Q: What is the target, and where does the binder sit?

A: It is uS19, a protein of the small ribosomal subunit. An antibody Fv is modeled against a site made of helices, a short stretch of strand and loops, including one near the N-terminus.

Q: The target sequence is: MSRSVWKGPFVDAYVLKKAAAVRESGRNEVIKIWSRRSTILPQFVGLTFGVYNGQKHIPVNVTEDMIGQKFGEYSPTRTYYGHAADKKAKRK

The starting design is: VH: QVQLVESGGGLVQPGGSLRLSCAASGFTFSAYTMSWVRQAPGKGLEWVSAIYARSGSTYYADSVKGRFTISRDNSKNTLYLQMNSLRAEDTAVYYCARFNDYLVGDNDFDVWGQGTLVTVSS VL: QSALTQPASVSGSPGQSITISCTGTSSDVEKMFGLSWYQQHPGKAPKLMIYGVDGLSSGVSNRFSGSKSGNTASLTISGLQAGDEADYYCSSLYLGTVQWVFGTGTKVEIK

Folding the sequences together gives this model.
């Protein structure tokens, strides 16, 4: 699933910087990111990212099975409920 | 300044156990992923195990899975390797290494200890 | 067998340039990320020389350089000196399974 590169996977520098600060502090805080295209790395396991989906930051608790995938895969855009007339449908 | 010092190596019989220690200094130990890498006499480097800083997730080479346990004590700045059910092929110099994965482009073992020799022999 | 293959030895004369290759199969390299090079003198611990394929580690001479083409990464030593006689290893990480691999190792000899 993930793309392999010799130099390293794509990760926006600010994502690594924010993650490094939380790693250094040991605090549990949600890391807001907009970088849907960044790769989920092993050092991110156990952190929670708020990943922007175009409307809001969806919380993503990183687990080992996510390694190598993109953050955007875990922050879907709003689900289209079929036809526009179905936009009143709500979670039951 | 930044330093890793291994200890606990020695002679042990097949089937025996040994615990290695690695004392770290000069850096924020608790923030770094740590690893064991071994080298049999006259042979190349072989990765053994790693433990991640925050998650505490542990990973092992297939050759040692189920027999070796990596751990760390961040309050003592110490990395450990518990080696059980030792075999002759585990004879090697064992290195403690710090893995740097902080920033863009980082993905490397940037600090190494001097190594400690483990000999598994009858 | 290691997934990263290096020549067993490479030799050169003082002042020459030499190149050490590190090659994996296409299927293996697709699963790997990062590429680093280590120098090891006899009886000593490895020392990081190159990270991220072509990044020079702090304190390492710019006579050392890294490059890649396809499934092969290369370490080049220009201006070969006696102190360069050592073993050299490449290394990478299988991302999805979080498994590190070292290349088979190359002995550099000065002749």
């Amino acid at each position: 699933m993930s793309r392999s590169v010799w130099k390293g996977p794509f990760v926006d520098a600010y994502v690594l910087k924010k993650a490094a600060a939380v790693r250094e502090s040991g605090r549990n805080e949600v890391i807001k990111i907009w970088s849907r295209r960044s790769t989920i790395l092993p050092q991110f396991v156990g952190l929670t990212f708020g990943v922007y989906n175009g409307q809001k930051h969806i919380p993503v608790n990183v687990t080992e099975d996510m390694i190598g995938q993109k953050f955007g895969e875990y922050s879907p855009t709003r689900t289209y409920y079929g036809h526009a007339a179905d936009k009143k449908a709500k979670r039951k | 300044q930044v330093q890793l010092v291994e200890s606990g190596g020695g002679l042990v019989q097949p089937g025996g156990s040994l615990r290695l220690s690695c004392a770290a200094s000069g850096f924020t130990f608790s923030a770094y992923t740590m690893s064991w890498v071994r080298q049999a006499p006259g042979k190349g480097l072989e990765w053994v195990s790693a433990i991640y800083a925050r998650s505490g997730s542990t990973y092992y080479a297939d050759s040692v899975k189920g027999r070796f346990t990596i751990s760390r004590d961040n309050s003592k700045n110490t990395l450990y390797l518990q080696m059980n059910s030792l075999r002759a092929e585990d004879t090697a110099v064992y290195y403690c290494a710090r893995f740097n994965d902080y920033l863009v482009g980082d993905n490397d073992f940037d600090v190494w200890g001097q190594g400690t020799l483990v000999t598994v022999s009858s | 067998q290691s997934a990263l293959t290096q020549p067993a030895s490479v030799s050169g004369s003082p002042g020459q340039s030499i190149t050490i290759s590190c090659t994996g199969t296409s299927s293996d390299v697709e699963k790997m990320f990062g590429l680093s090079w280590y120098q090891q003198h006899p009886g000593k611990a490895p020392k990081l020389m190159i990270y991220g394929v072509d990044g020079l580690s702090s304190g390492v001479s710019n006579r050392f350089s890294g490059s890649k083409s396809g499934n092969t990464a290369s370490l080049t030593i220009s201006g070969l000196q006696a102190g360069d006689e050592a073993d050299y290893y490449c290394s990478s990480l299988y991302l999805g399974t979080v498994q590190w691999v070292f290349g088979t190792g190359t002995k550099v000899e000065i002749k």

How should I read the results?

A: All structures and binding effects are computed, with no experimental test. Numbering runs sequentially along each chain. Binder residues carry VH or VL; unlabelled residues are the target's.

Q: VH R54, in CDR-H2, hydrogen-bonds to R27 and N28 and lies against L47. VL M32 grazes V5, and VL V53 touches W6 and K7. Would VH R54G + VL M32Y + VL V53I strengthen the grip?

A: No, the predicted grip weakens. Both new VL residues touch W6, but glycine only brushes R23. Losing arginine's hydrogen bonds and reach may be the cost.

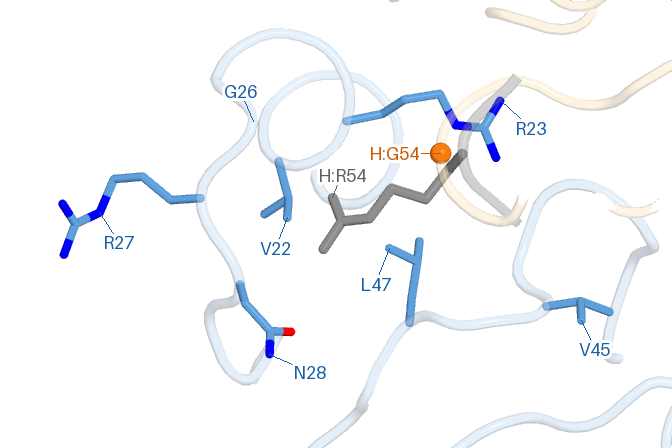
VH R54G near R27, N28 and L47, with old side chains gray, new ones orange and target residues blue. Each close-up shows one of several predicted models, with close polar atoms joined by dashes; some don't hold up in repeat predictions, and the text doesn't count them.

Q: VL E30 makes a backbone hydrogen bond to S4, VL V53 touches W6 and K7, and VL L95, in CDR-L3, meets P42 and I67. How does VL E30G + VL V53T + VL L95F affect recognition?

A: Predicted recognition is essentially unchanged. Phenylalanine finds P9 and G68, perhaps offsetting the lost S4 bond and VL D54's lost salt bridge to K7.

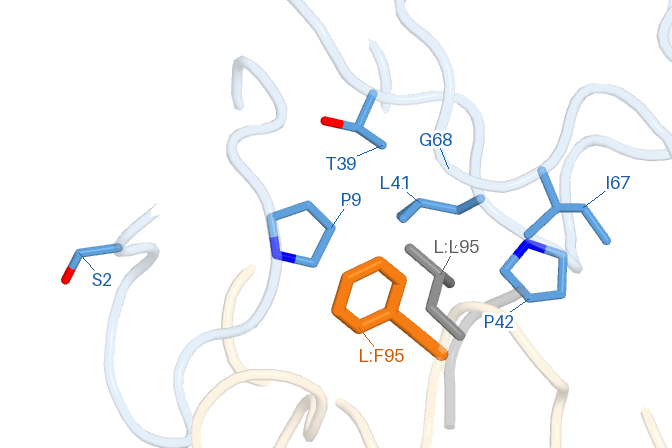
VL L95F among P9, P42, I67 and G68.

Q: VH Y52 rests on P42 and Q43, while VL M32 and VL G52 graze V5 and K7. How does VH Y52D + VL M32Q + VL G52D fare?

A: Far worse in the prediction, with no reliable placement on the target. Replacing a packing ring with a small charged group is one plausible cause.

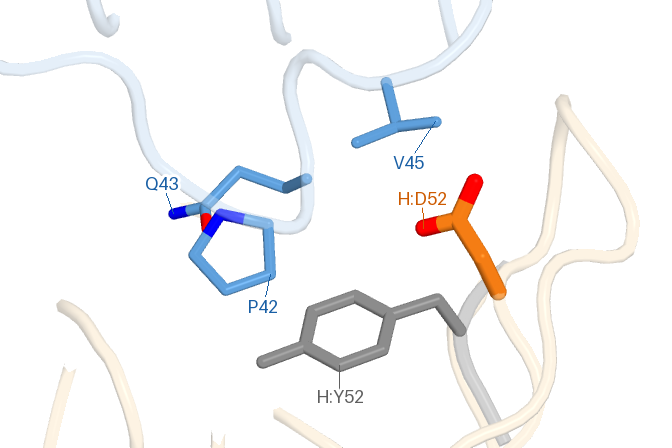
VH Y52D beside P42, Q43 and V45.

Q: VH D101, in CDR-H3, forms a salt bridge with R23 and contacts Q43; VL Y94 has no lasting contact. Is VH D101E + VL Y94N an upgrade or a downgrade?

A: Neither; a predicted sideways move. Glutamate keeps the charge and salt bridge. The binder shifts, losing Q43 here but gaining VL contacts with V11, P42 and I67, which may compensate.

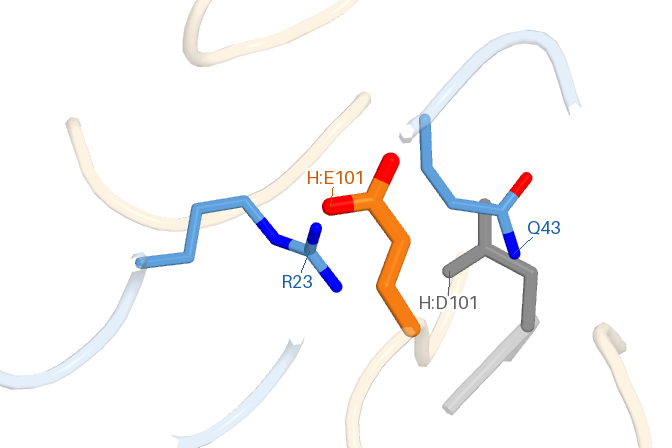
VH D101E beside R23 and Q43.

Q: VH S57 hydrogen-bonds to E64, VL K31 skims S4, and VL L95 meets P42 and I67. Would VH S57D + VL K31R + VL L95P tighten binding?

A: No, predicted binding is much weaker, and the model settles on no convincing arrangement. Aspartate could repel E64, and proline could distort CDR-L3.

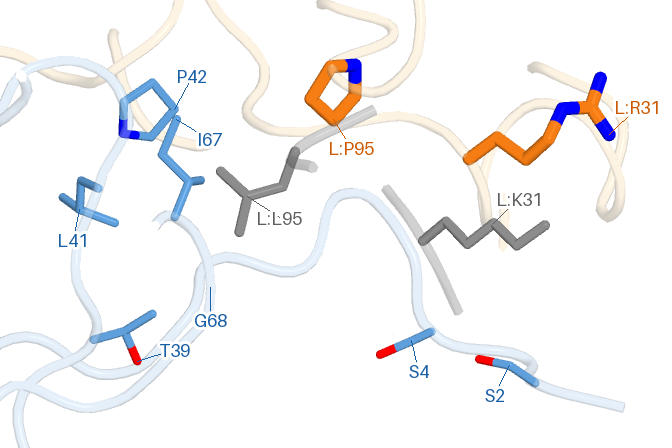
VL L95P and VL K31R with S4, P42 and I67.

Q: VH A31 and VL E30 make backbone hydrogen bonds to R23 and S4, respectively. What does VH A31E + VL E30T do to recognition?

A: It looks about the same in the model. Glutamate lies against E24, but both backbone bonds go, along with two hydrogen bonds to E24. These links appear dispensable.

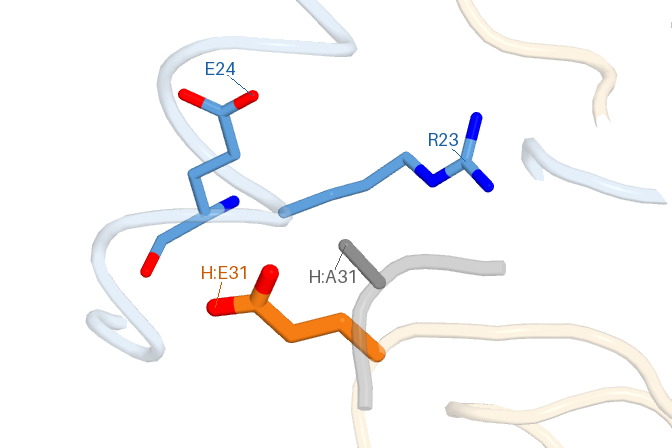
VH A31E beside R23 and E24.

Q: VH R54 reaches R27, N28 and L47, and VL G34 pairs backbones with W6. How does VH R54L + VL G34D compare with the working design?

A: It is predicted to fare worse. Leucine touches R23 and L47 but cannot replace arginine's hydrogen bonds, and aspartate loses W6. As with glycine at VH 54, the missing polar tip may matter.

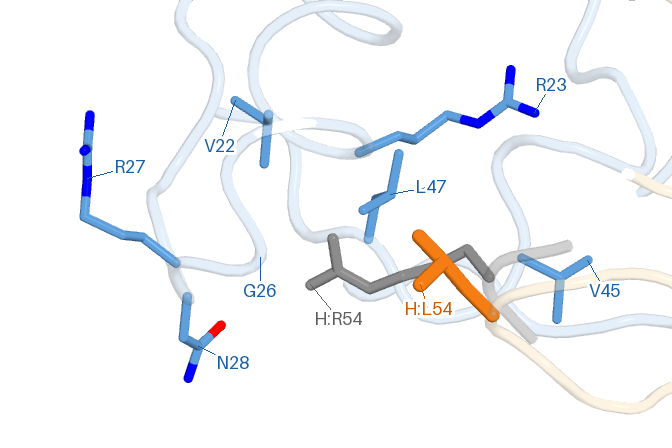
VH R54L near R23, R27, N28 and L47.

Q: VL G34 has that bond to W6, and VL D54, in CDR-L2, forms a salt bridge with K7. Is VL G34Q + VL D54L a step up or down?

A: A predicted step up, and it becomes the working design. Neither new residue holds a steady contact, but VL F33 gains V11, VL L93 gains P42 and VH Y102 packs against E24. The benefit may come indirectly, from resettled loops.

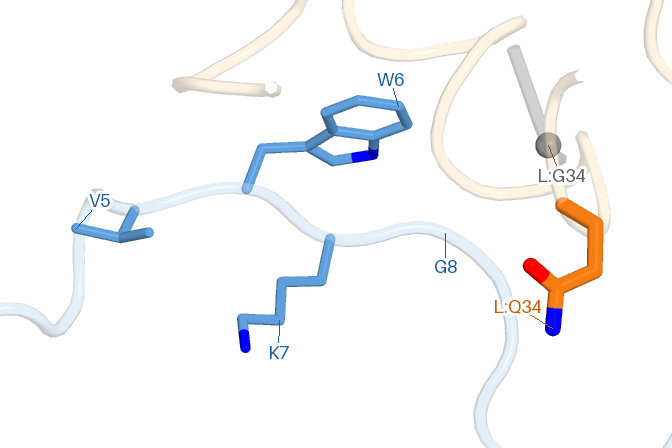
VL G34Q near W6, K7 and G8.

Q: VH D101 engages R23 and Q43, while VH F109 and VL L54 make no regular contact. Would VH D101E + VH F109S + VL L54D strengthen the grip?

A: Yes, predicted binding strengthens, so this is now the working design, with VL D54 restored. Glutamate keeps Q43 but releases R23; the other two stay off the target. VH Y32 gains R23 and E24, and VH R54 gains G46. That rearrangement may help, though no single swap can be credited.

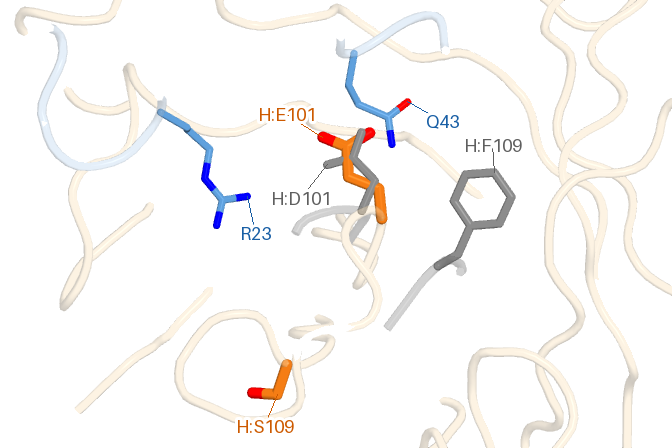
VH D101E and VH F109S with R23 and Q43.

Q: VH Y102 nestles among L16, A19, A20, R23, Q43 and F44, and VH L103 touches L16. How does recognition respond to VH Y102F + VH L103I?

A: It is computed to stay essentially the same. Both retain their contacts, suggesting that this largely nonpolar pocket needs the ring more than the hydroxyl.

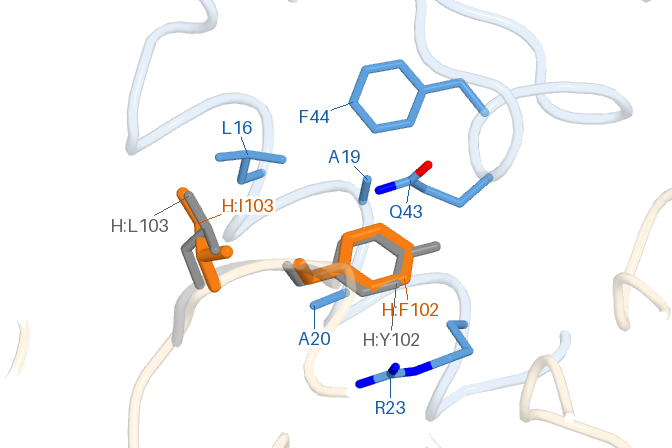
VH Y102F and VH L103I with L16, A20, R23 and F44.

Q: VH Y102 fills that pocket, VH D108 forms a salt bridge with R23, and VL V98 touches P42 and I67. How does VH Y102V + VH D108E + VL V98F fare?

A: Far worse, by prediction. Phenylalanine keeps the VL contacts, but valine only skims L16 and A20, and glutamate loses R23. An underfilled pocket and a broken charge pair probably both contribute.

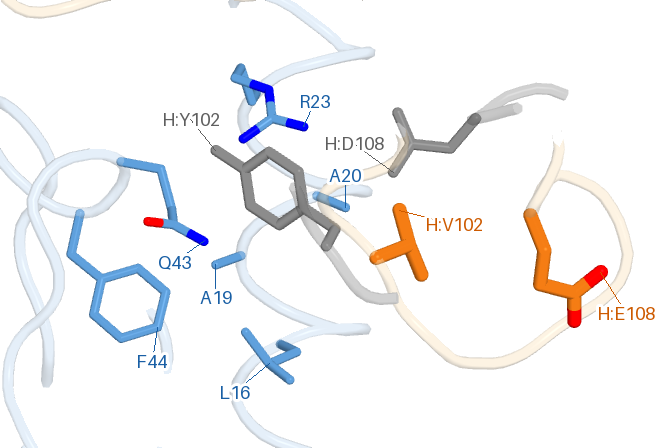
VH Y102V and VH D108E with L16, A20, R23 and F44.

Q: VH Y52 rests on P42 and Q43; VH R54 bonds to N28 and touches G46 and L47. Is VH Y52R + VH R54K an upgrade or a downgrade?

A: A large predicted downgrade. Arginine bonds to P42's backbone, touches V45 and pairs with E64, while lysine keeps N28 and G46. Q43 and L47 are lost, but the contacts do not readily explain so steep a drop.

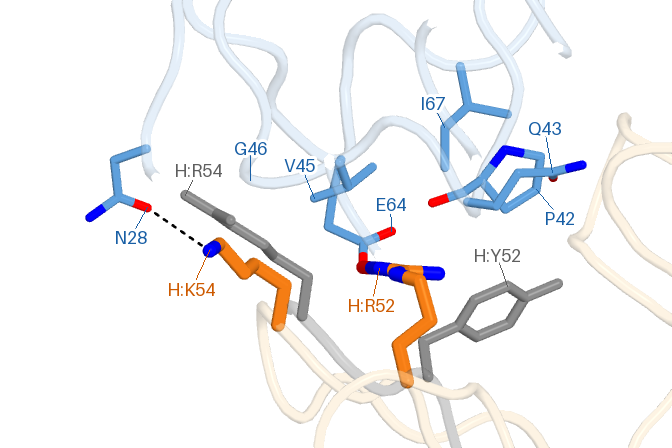
VH R54K and VH Y52R with N28, P42, Q43 and E64.

Q: VH Y102 occupies its pocket, VL E30 brushes K7, G8 and P9, and VL L93 touches P42. Would VH Y102L + VL E30F + VL L93M improve the hold?

A: No, the modeled hold weakens sharply. Methionine keeps P42, but phenylalanine finds no partner and leucine only grazes L16 and Q43. The binder shifts, pulling VH Y52 off P42 and Q43. Like valine, leucine seems a poor substitute for the ring.

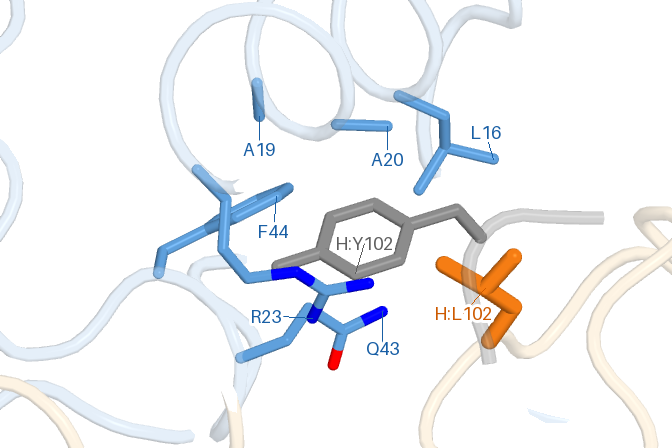
VH Y102L near L16, A20, Q43 and F44.

Q: VH Y32 touches R23 and hydrogen-bonds to E24, VH S55 meets V45, and VL S26 skims K7. What does VH Y32F + VH S55L + VL S26A mean for recognition?

A: Little predicted change. Phenylalanine retains only packing against E24, leucine adds G46, and alanine loses contact. The hydrogen bond seems expendable, or the added packing offsets it.

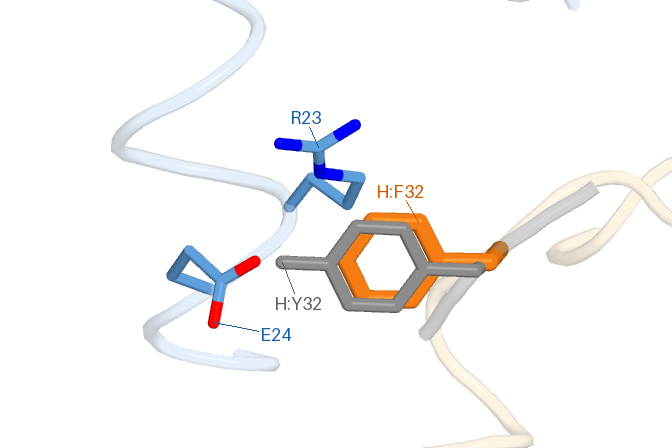
VH Y32F beside R23 and E24.

Q: VH Y52 lies on P42 and Q43, and VL L95 on P9, L41 and P42. How does VH Y52D + VL L95I fare?

A: Far worse in the model. Isoleucine keeps its neighbors and adds I67 and G68, but aspartate makes only glancing contact, and VH Y59 loses its bond to E64. Every variant replacing VH Y52 falls steeply, which points to the missing ring.

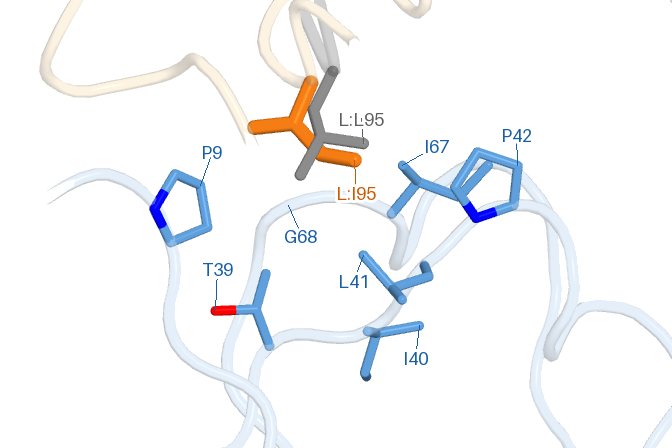
VL L95I among P9, L41, P42 and I67.

Q: Which design comes out best overall?

A: The one carrying VH D101E + VH F109S + VL G34Q. Its interface is confidently modeled, and it is predicted to bind far better than the start.

Its sequence is: VH: QVQLVESGGGLVQPGGSLRLSCAASGFTFSAYTMSWVRQAPGKGLEWVSAIYARSGSTYYADSVKGRFTISRDNSKNTLYLQMNSLRAEDTAVYYCARFNEYLVGDNDSDVWGQGTLVTVSS VL: QSALTQPASVSGSPGQSITISCTGTSSDVEKMFQLSWYQQHPGKAPKLMIYGVDGLSSGVSNRFSGSKSGNTASLTISGLQAGDEADYYCSSLYLGTVQWVFGTGTKVEIK

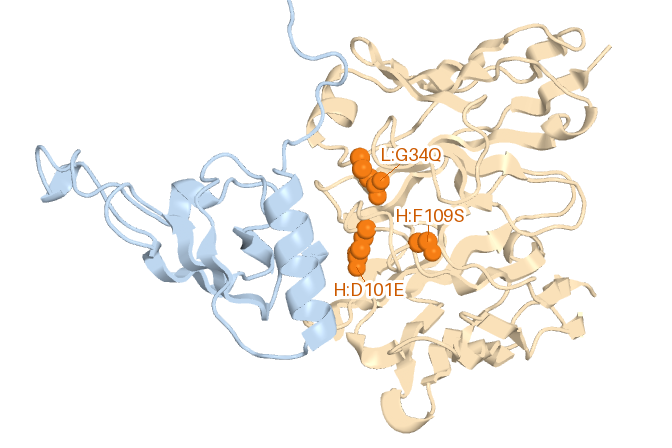
The final complex, target pale blue and binder pale orange, with side chains that differ from the start as orange spheres.

Q: What does this target want from a binder?

A: The predictions favor an aromatic ring at VH 102, tyrosine or phenylalanine, in the pocket by L16, A20 and F44. They also favor tyrosine at VH 52 over P42 and Q43, and arginine at VH 54 reaching N28 and L47.

Around these, the favored design has hydroxyls at VH 57 and VH 59 for E64, aspartate at VH 108 for R23, and an acidic VH 101 against Q43. Nonpolar VL residues cover the rest: VL V29, VL M32 and VL L35 on W6, VL F33 on V11 and L41, and VL L93, VL L95 and VL V98 around P42.

The predictions argue against aliphatic residues at VH 102, charge at VH 52 and replacing VH R54, and more tentatively against acid facing E64 or proline at VL 95. Each of those swaps comes bundled with others, so its individual effect remains an inference.